# Fitting a helical minibinder to a transposase DDE domain

An aspartate stands out among the largely hydrophobic strand residues at this site on the target, a transposase DDE domain from Betaproteobacteria.

Target sequence: MWFGWTLTLHLLVDSTGIKMLGEGEWKTKKHGAEYRWQWRKVHLGIDAETLQIRAIEVTDNRQGDAQMLPSLLTQIPADEPIGCVSGDGAFDTKTCHEAIAARGAIGCIPTRKNARPWKGNSLGVLARNEILRATKRLGRAIWKRWSG

Starting binder, 94 residues: HSNKMKILRKLLKLIRLLFESDGEEQEEVLENFVDLVKELNSSGLELKAEDLVDIVKAVKSSGKNIYIEFENKNGKKILKLYVDDGKIVKEIEQ

The two are predicted to dock like this:
Amino acid sequence: MWFGWTLTLHLLVDSTGIKMLGEGEWKTKKHGAEYRWQWRKVHLGIDAETLQIRAIEVTDNRQGDAQMLPSLLTQIPADEPIGCVSGDGAFDTKTCHEAIAARGAIGCIPTRKNARPWKGNSLGVLARNEILRATKRLGRAIWKRWSG
Amino acid sequence: HSNKMKILRKLLKLIRLLFESDGEEQEEVLENFVDLVKELNSSGLELKAEDLVDIVKAVKSSGKNIYIEFENKNGKKILKLYVDDGKIVKEIEQ
């Protein structure tokens, strides 16, 4: 049995929309109006190694996927180290990079093709700009392969 | 890593398929499911993707309040999900 001090959580995050009928949907479905449909989003964080579900939230569709990352991270006990947080490019936001850096984790989040450095010297800004520098050195395809 | 992201996306698709419905109660069922998963995680139980399907079915089929009981039996953690009348809907062990 290994004591897992050298192994840290790699959290994978993503979201999906769920199309639901709201209150009175029977009446609206009978008449066929799309205004009956309401969207919810489920935001999920899983352990990349074990596939254990570590974090989950449900919101309406007005919440952006990236806006929910801090809430997902709070579900991981504060004393549990997180090594890496992976998500798609929608998570390339200041809010997400600050939350990841504040947790002491590395963000495995791609930047868009024409992304530019952010101004400032906060931990999140520095971490994100380092991803951008690494992307320029390695190329986008190689960076994506290395980061997962 | 990209393989693991594909697994995450499949799990989200499964959740979407399980909760997309014409039924009026699906929003509340979804919220109850989310609260249940949070409770399981806070109890230190390992919740895997295959367990998710069983929990979703249990939550959707109950129609009643679902309660959680934790036991520590001979070094095993056991979580029981049951309804008001004491019927056990699901057990999860480690």
């Amino acid at each position: 049995m290994w004591f897992g001090w050298t192994l840290t959580l790699h959290l994978l995050v993503d979201s999906t929309g769920i199309k639901m009928l709201g209150e009175g949907e029977w009446k609206t479905k009978k008449h066929g109006a799309e205004y009956r449909w309401q969207w919810r989003k489920v935001h999920l964080g899983i352990d990349a190694e074990t596939l254990q579900i570590r974090a989950i939230e449900v919101t309406d569709n007005r919440q952006g996927d990236a806006q929910m990352l801090p809430s997902l991270l709070t579900q991981i006990p504060a004393d549990e180290p997180i090594g890496c947080v992976s998500g798609d490019g929608a998570f390339d936001t200041k809010t997400c990079h600050e939350a990841i850096a504040a947790r002491g984790a590395i963000g495995c989040i791609p930047t868009r093709k024409n992304a530019r450095p952010w101004k400032g010297n906060s931990l999140g800004v520095l971490a994100r700009n380092e991803i951008l520098r690494a992307t320029k050195r390695l190329g986008r395809a190689i960076w994506k392969r290395w980061s997962g | 890593h990209s393989n693991k992201m594909k697994i995450l996306r499949k799990l989200l698709k499964l959740i979407r398929l399980l909760f997309e419905s014409d039924g009026e109660e699906q929003e509340e069922v979804l919220e109850n499911f989310v609260d249940l998963v949070k409770e399981l995680n806070s109890s230190g139980l390992e919740l895997k993707a295959e367990d998710l399907v069983d929990i979703v079915k249990a939550v959707k089929s109950s129609g009643k309040n679902i309660y959680i009981e934790f036991e520590n039996k001979n070094g095993k953690k056991i979580l029981k999900l049951y309804v008001d009348d004491g019927k056990i809907v699901k057990e999860i062990e480690q």

Every structure and outcome here comes from computational prediction, with nothing measured at the bench. Each design adds substitutions to the incumbent, the top-ranked binder at that point, and is judged against it.

## 1. I7V

Q: Binder I7, in helix 1, rests against target L51. What does shortening it with I7V do?

A: The design ranks about the same, and the incumbent stays. V7 still reaches target L51, and binder H1 gains a hydrogen bond to the target's G148 backbone. The smaller branched side chain seems sufficient.

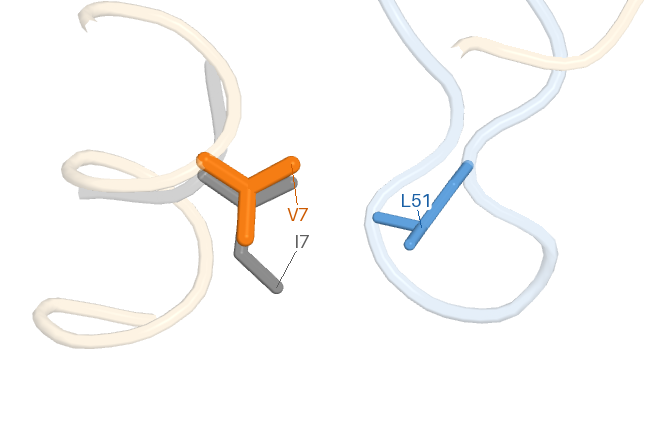
I7V beside target L51, with the old side chain gray, the new one orange and the target blue. Each close-up shows one of several predicted models, with close polar atoms joined by dashes; some don't hold up in repeat predictions, and the text doesn't count them.

## 2. L47F

Q: Binder L47, in a loop, touches target I53 and shares a backbone hydrogen bond with it. How does L47F fare?

A: Predicted affinity falls, so leucine stays. F47 keeps the contact but loses the hydrogen bond, while binder K4 and V37 newly meet target L12 and I53, respectively. The bulkier ring may push the paired backbones apart.

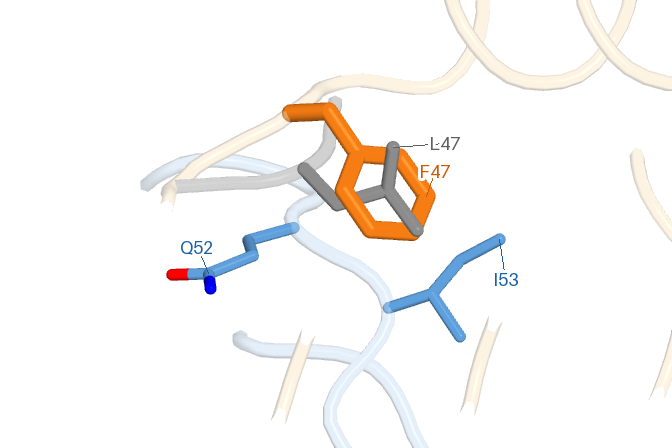
L47F with target Q52 and I53.

## 3. A49P

Q: Binder A49, early in helix 3, only grazes target L51. What follows from A49P?

A: This design ranks better and becomes the incumbent. P49 settles against target L51, and binder F33 gains contact with target I56. Proline is often tolerated in a helix's first turn, where its ring may add nonpolar surface and steady the backbone.

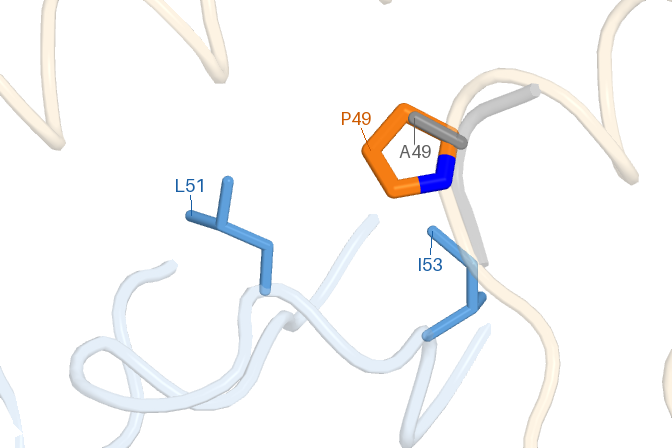
A49P with target L51 and I53.

## 4. L8R

Q: Binder L8, in helix 1, nestles among target L12, V13, D14, L44 and I46. What happens with L8R?

A: The substitution is predicted to destabilize the complex greatly and is dropped. The binder can no longer be placed reliably. Despite the nearby aspartate, this mostly hydrophobic patch probably accommodates a long, charged side chain poorly.

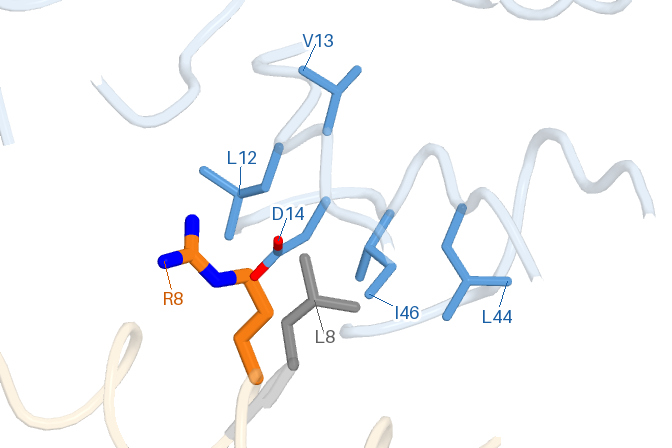
L8R with target L12, V13, D14, L44 and I46.

## 5. L12A

Q: The binder's own L12, in helix 1, lies across target D14, S15, T16 and L44. What is the effect of L12A?

A: Predicted affinity falls sharply, and the incumbent stands. No dependable binding geometry emerges. Alanine is presumably too short to cover the strand surface that leucine buries.

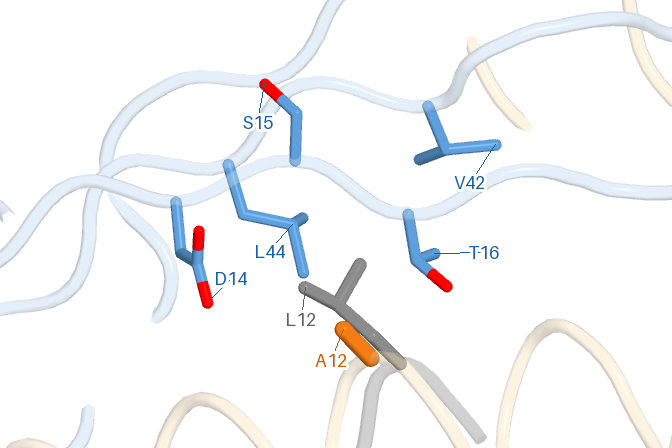
Binder L12A with target D14, S15, T16, V42 and L44.

## 6. F19K

Q: Binder F19, at the end of helix 1, leans on target I18. How does F19K compare?

A: It ranks far worse and is discarded, with the binder's position left uncertain. A flexible, charged lysine is likely a poor replacement for an aromatic ring against this nonpolar surface.

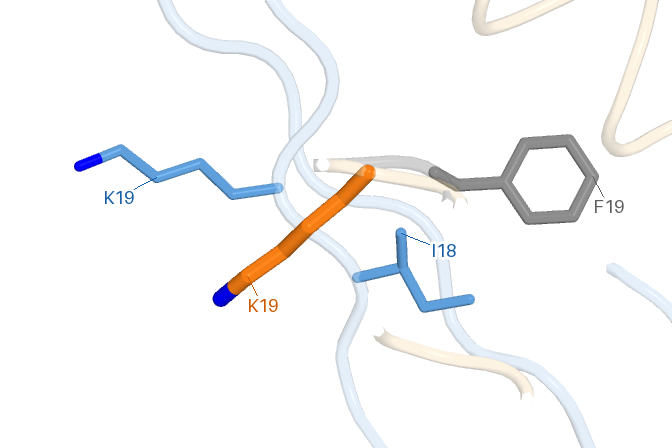
F19K with target I18 and K19.

## 7. K57I

Q: Binder K57, in helix 3, makes no lasting contact with the target. What does K57I do?

A: Predicted affinity is essentially unchanged, and lysine stays. I57 also makes no consistent contact, which probably explains the tie. A backbone hydrogen bond between binder S2 and target G148 disappears without evident cost.

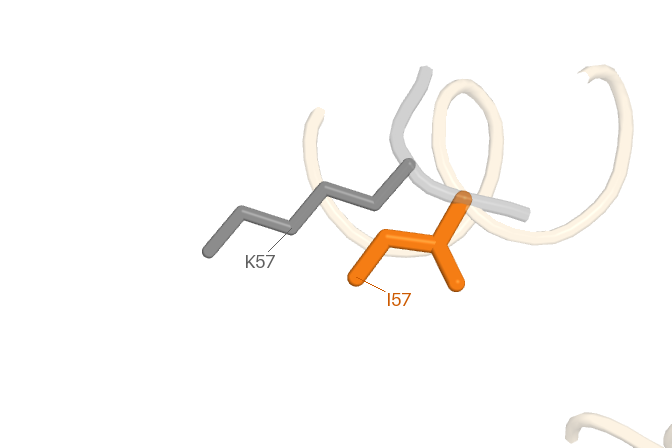
K57I, with no target residue near enough to draw.

## 8. H1Y/L12M

Q: Binder H1, at the N terminus, touches and hydrogen-bonds to target H10 and G148. Binder L12 covers target D14, S15, T16 and L44. Where does H1Y/L12M rank?

A: It ranks worse and is set aside. M12 keeps leucine's partners. Y1 moves against target S86, G87, C108, P110, W143, K144 and S147, hydrogen-bonding to the G87 and S147 backbones. Binder S2 switches its hydrogen bond from target G148 to K144, binder K4 switches from target A48 to H10, and binder R16 leaves target I18. The rearrangement may seat helix 1 less well, but neither substitution can be blamed individually.

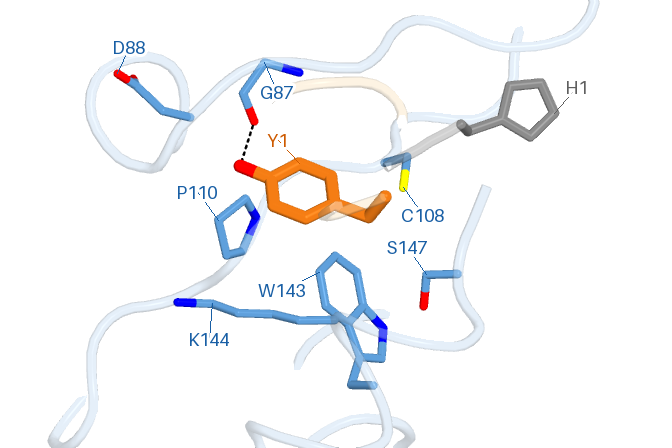
H1Y, with the old binder laid onto the new pose, near target G87, C108, P110, W143, K144 and S147.

## 9. R9Y/E20N

Q: Binder R9, in helix 1, forms a salt bridge with target D14. Binder E20, in the following loop, touches target I18 and K19 and hydrogen-bonds to the latter's backbone. What comes of R9Y/E20N?

A: The pair is predicted to destabilize the complex severely, and neither is kept. The modelled placement is too uncertain to give contacts. Tyrosine cannot form the salt bridge, and the shorter asparagine may miss the backbone, so either or both could be responsible.

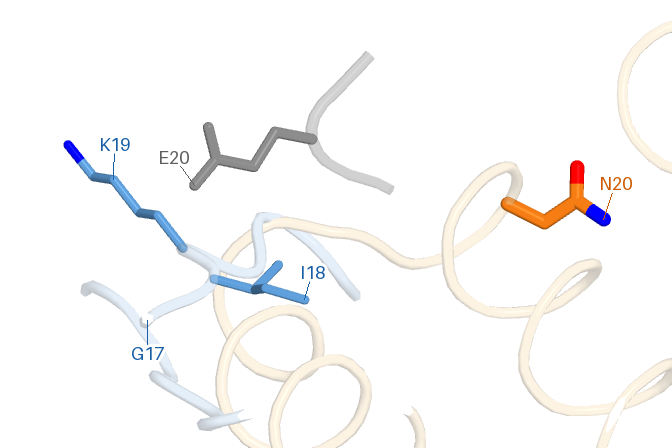
E20N, with the variant laid onto the earlier design's pose, beside target G17, I18 and K19.

## 10. N41I/E46K

Q: Binder N41, in helix 2, hydrogen-bonds to the target's I53 backbone, and binder E46, in the next loop, touches target Q52. How does N41I/E46K fare?

A: Predicted affinity rises, and both substitutions join A49P in the incumbent. I41 trades the hydrogen bond for packing against target I53, R54 and A55, while K46 still meets target Q52. Binder S2 loses its backbone bond to target G148. Broader nonpolar contact at position 41 is a plausible cause, although the charge reversal at 46 could also contribute.

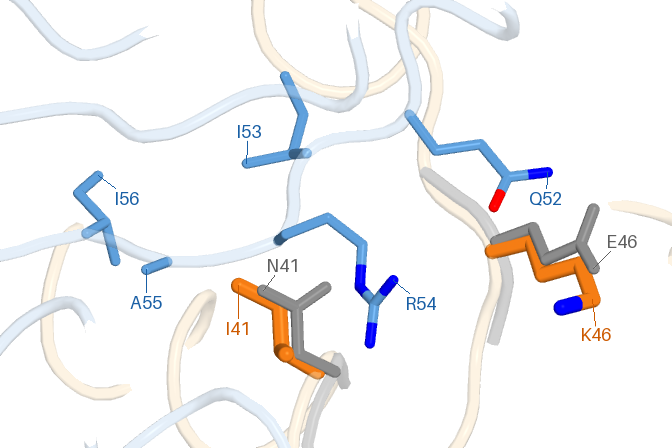
N41I/E46K with target Q52, I53, R54, A55 and I56.

## 11. K4L/F19K

Q: In helix 1, binder K4 hydrogen-bonds to the target's A48 backbone and touches target L51, while binder F19 now rests on target M20. What does K4L/F19K do?

A: The design ranks far worse, yields no trustworthy pose and is dropped. Leucine cannot supply lysine's side-chain hydrogen bond. However, F19K alone was very costly in design 6 and may suffice here, leaving the effect of K4L unknown.

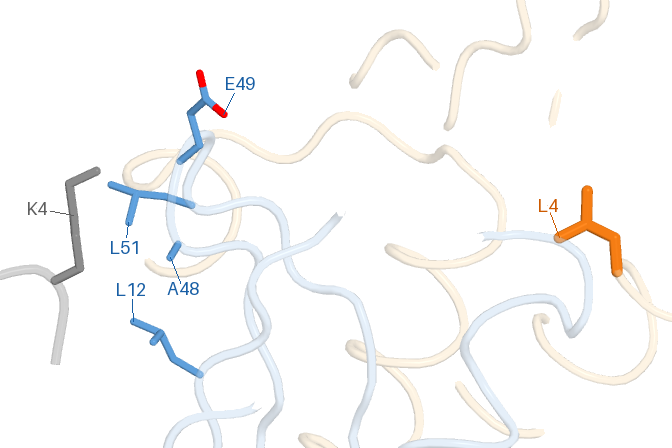
K4L, with the variant laid onto the earlier design's pose, near target L12, A48, E49 and L51.

## 12. L8R

Q: Binder L8 still sits among target L12, V13, D14, L44 and I46. What does L8R do with N41I/E46K present?

A: Predicted affinity falls steeply, so leucine remains. This time R8 can be placed: it touches target L12 and forms a salt bridge with D14, but leaves V13, L44 and I46. Binder K4, M5 and F33 also lose their contacts with target A48, L12 and I56, respectively. The charge pair apparently cannot repay the lost hydrophobic burial.

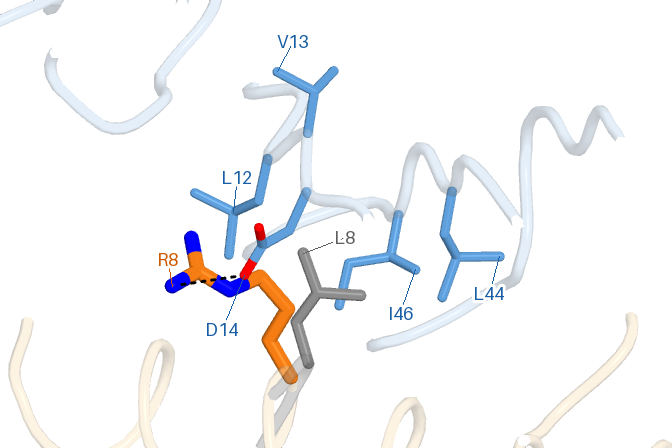
L8R beside target L12, V13, D14, L44 and I46.

## 13. L11I/E27V

Q: Binder L11, in helix 1, meets target L44, and binder E27, in helix 2, meets target M20 and R40. How does L11I/E27V compare?

A: It ranks roughly level with the incumbent, which stays. Both positions keep their partners, and V27 adds target Q38. Binder E20, F33 and L52 lose packing against target K19, I56 and L44, respectively, so gains and losses may cancel.

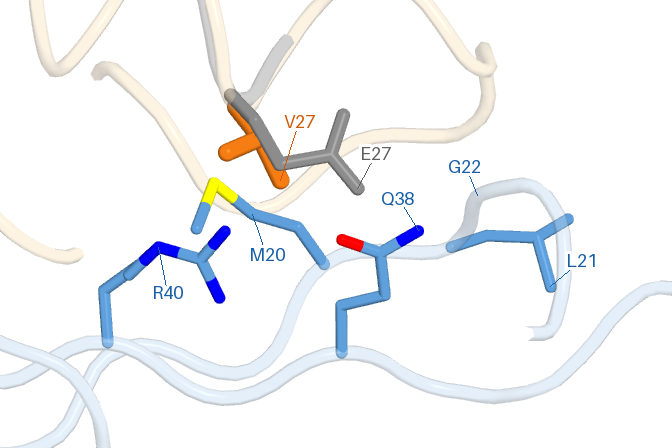
E27V with target M20, L21, G22, Q38 and R40.

## 14. H1S

Q: The binder's terminal H1 now touches only target G148. What follows from H1S?

A: Predicted affinity holds about steady, and the substitution is not adopted. S1 has no persistent target partner, suggesting that the histidine's contact contributes little.

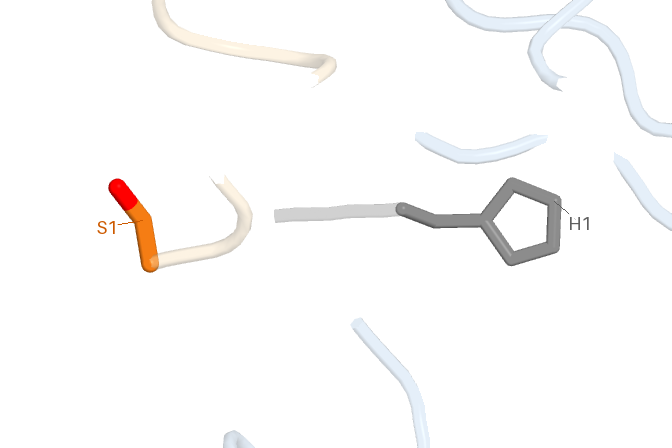
H1S, with the old binder laid onto the new pose and no target residue near enough to draw.

## 15. F33I

Q: Binder F33, in helix 2, lies against target I56. What is the effect of F33I?

A: It is predicted to destabilize the complex, so phenylalanine stays. I33 makes no consistent target contact, and the binder shifts. Its K48 reaches target L51 and its P49 reaches target L44 and I46, while its H1, K4 and M5 lose their contacts with target G148, A48 and L12, respectively. The ring may help hold the helices in register on the target.

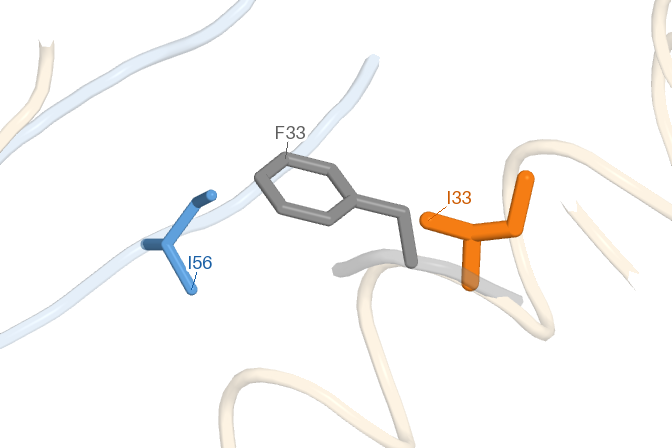
F33I with target I56.

## 16. I7V/E27V

Q: Binder I7 touches target L51, and binder E27 touches target M20 and R40. Where does I7V/E27V rank?

A: The ranking hardly moves, and the incumbent is retained. V7 keeps target L51, V27 adds target Q38 to the existing partners, and binder K4 gains a hydrogen bond to the target's E49 backbone. As in designs 1 and 13, these positions appear to tolerate valine without benefiting from it.

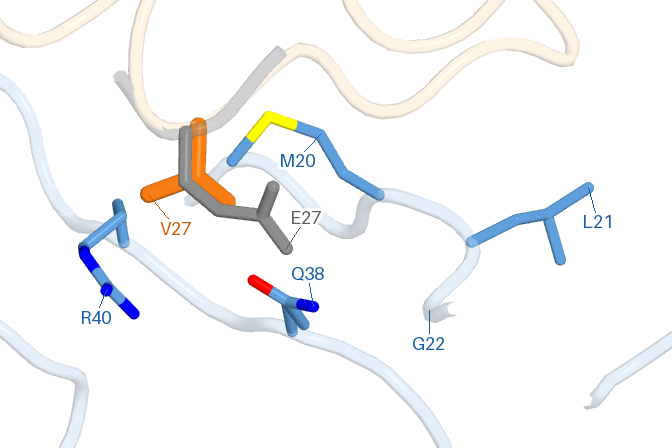
E27V beside target M20, L21, G22, Q38 and R40.

## What this target wants from a binder

The best binder overall is design 10, carrying N41I/E46K/A49P. It ranks far better than the starting binder, and its interface is predicted with confidence.

Final sequence: HSNKMKILRKLLKLIRLLFESDGEEQEEVLENFVDLVKELISSGLKLKPEDLVDIVKAVKSSGKNIYIEFENKNGKKILKLYVDDGKIVKEIEQ

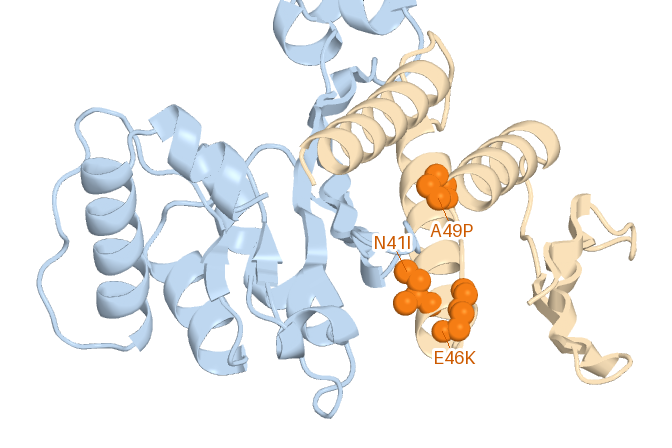
The final complex, with the target pale blue, the binder pale orange and the side chains that differ from the start as orange spheres.

The predictions favor a hydrophobic face on binder helix 1: leucine at 8 against target L12, L44 and I46, leucine at 12 across target D14 to T16, and phenylalanine at 19 near target I18 and M20. They also favor keeping binder R9 paired with target D14 and binder E20 bonded to the target's K19 backbone, though these were only changed together.

Along helix 2, the favored design sets aromatic F33 against target I56 and nonpolar I41 against target I53 to A55, the latter tested only alongside binder K46. Binder L30, V34 and V37 extend this face but remain untested. Further on, the predictions prefer leucine at 47, with its backbone bonded to target I53, and proline at 49 against target L51.

Binder positions 1, 7, 11, 27 and 57 each tolerate at least one substitution without predicted gain. The predictions argue against positive charge at 8 or 19, alanine at 12, isoleucine at 33, phenylalanine at 47 and the H1Y/L12M pair. Overall, they favor extending nonpolar contact while preserving the existing hydrophobic anchors.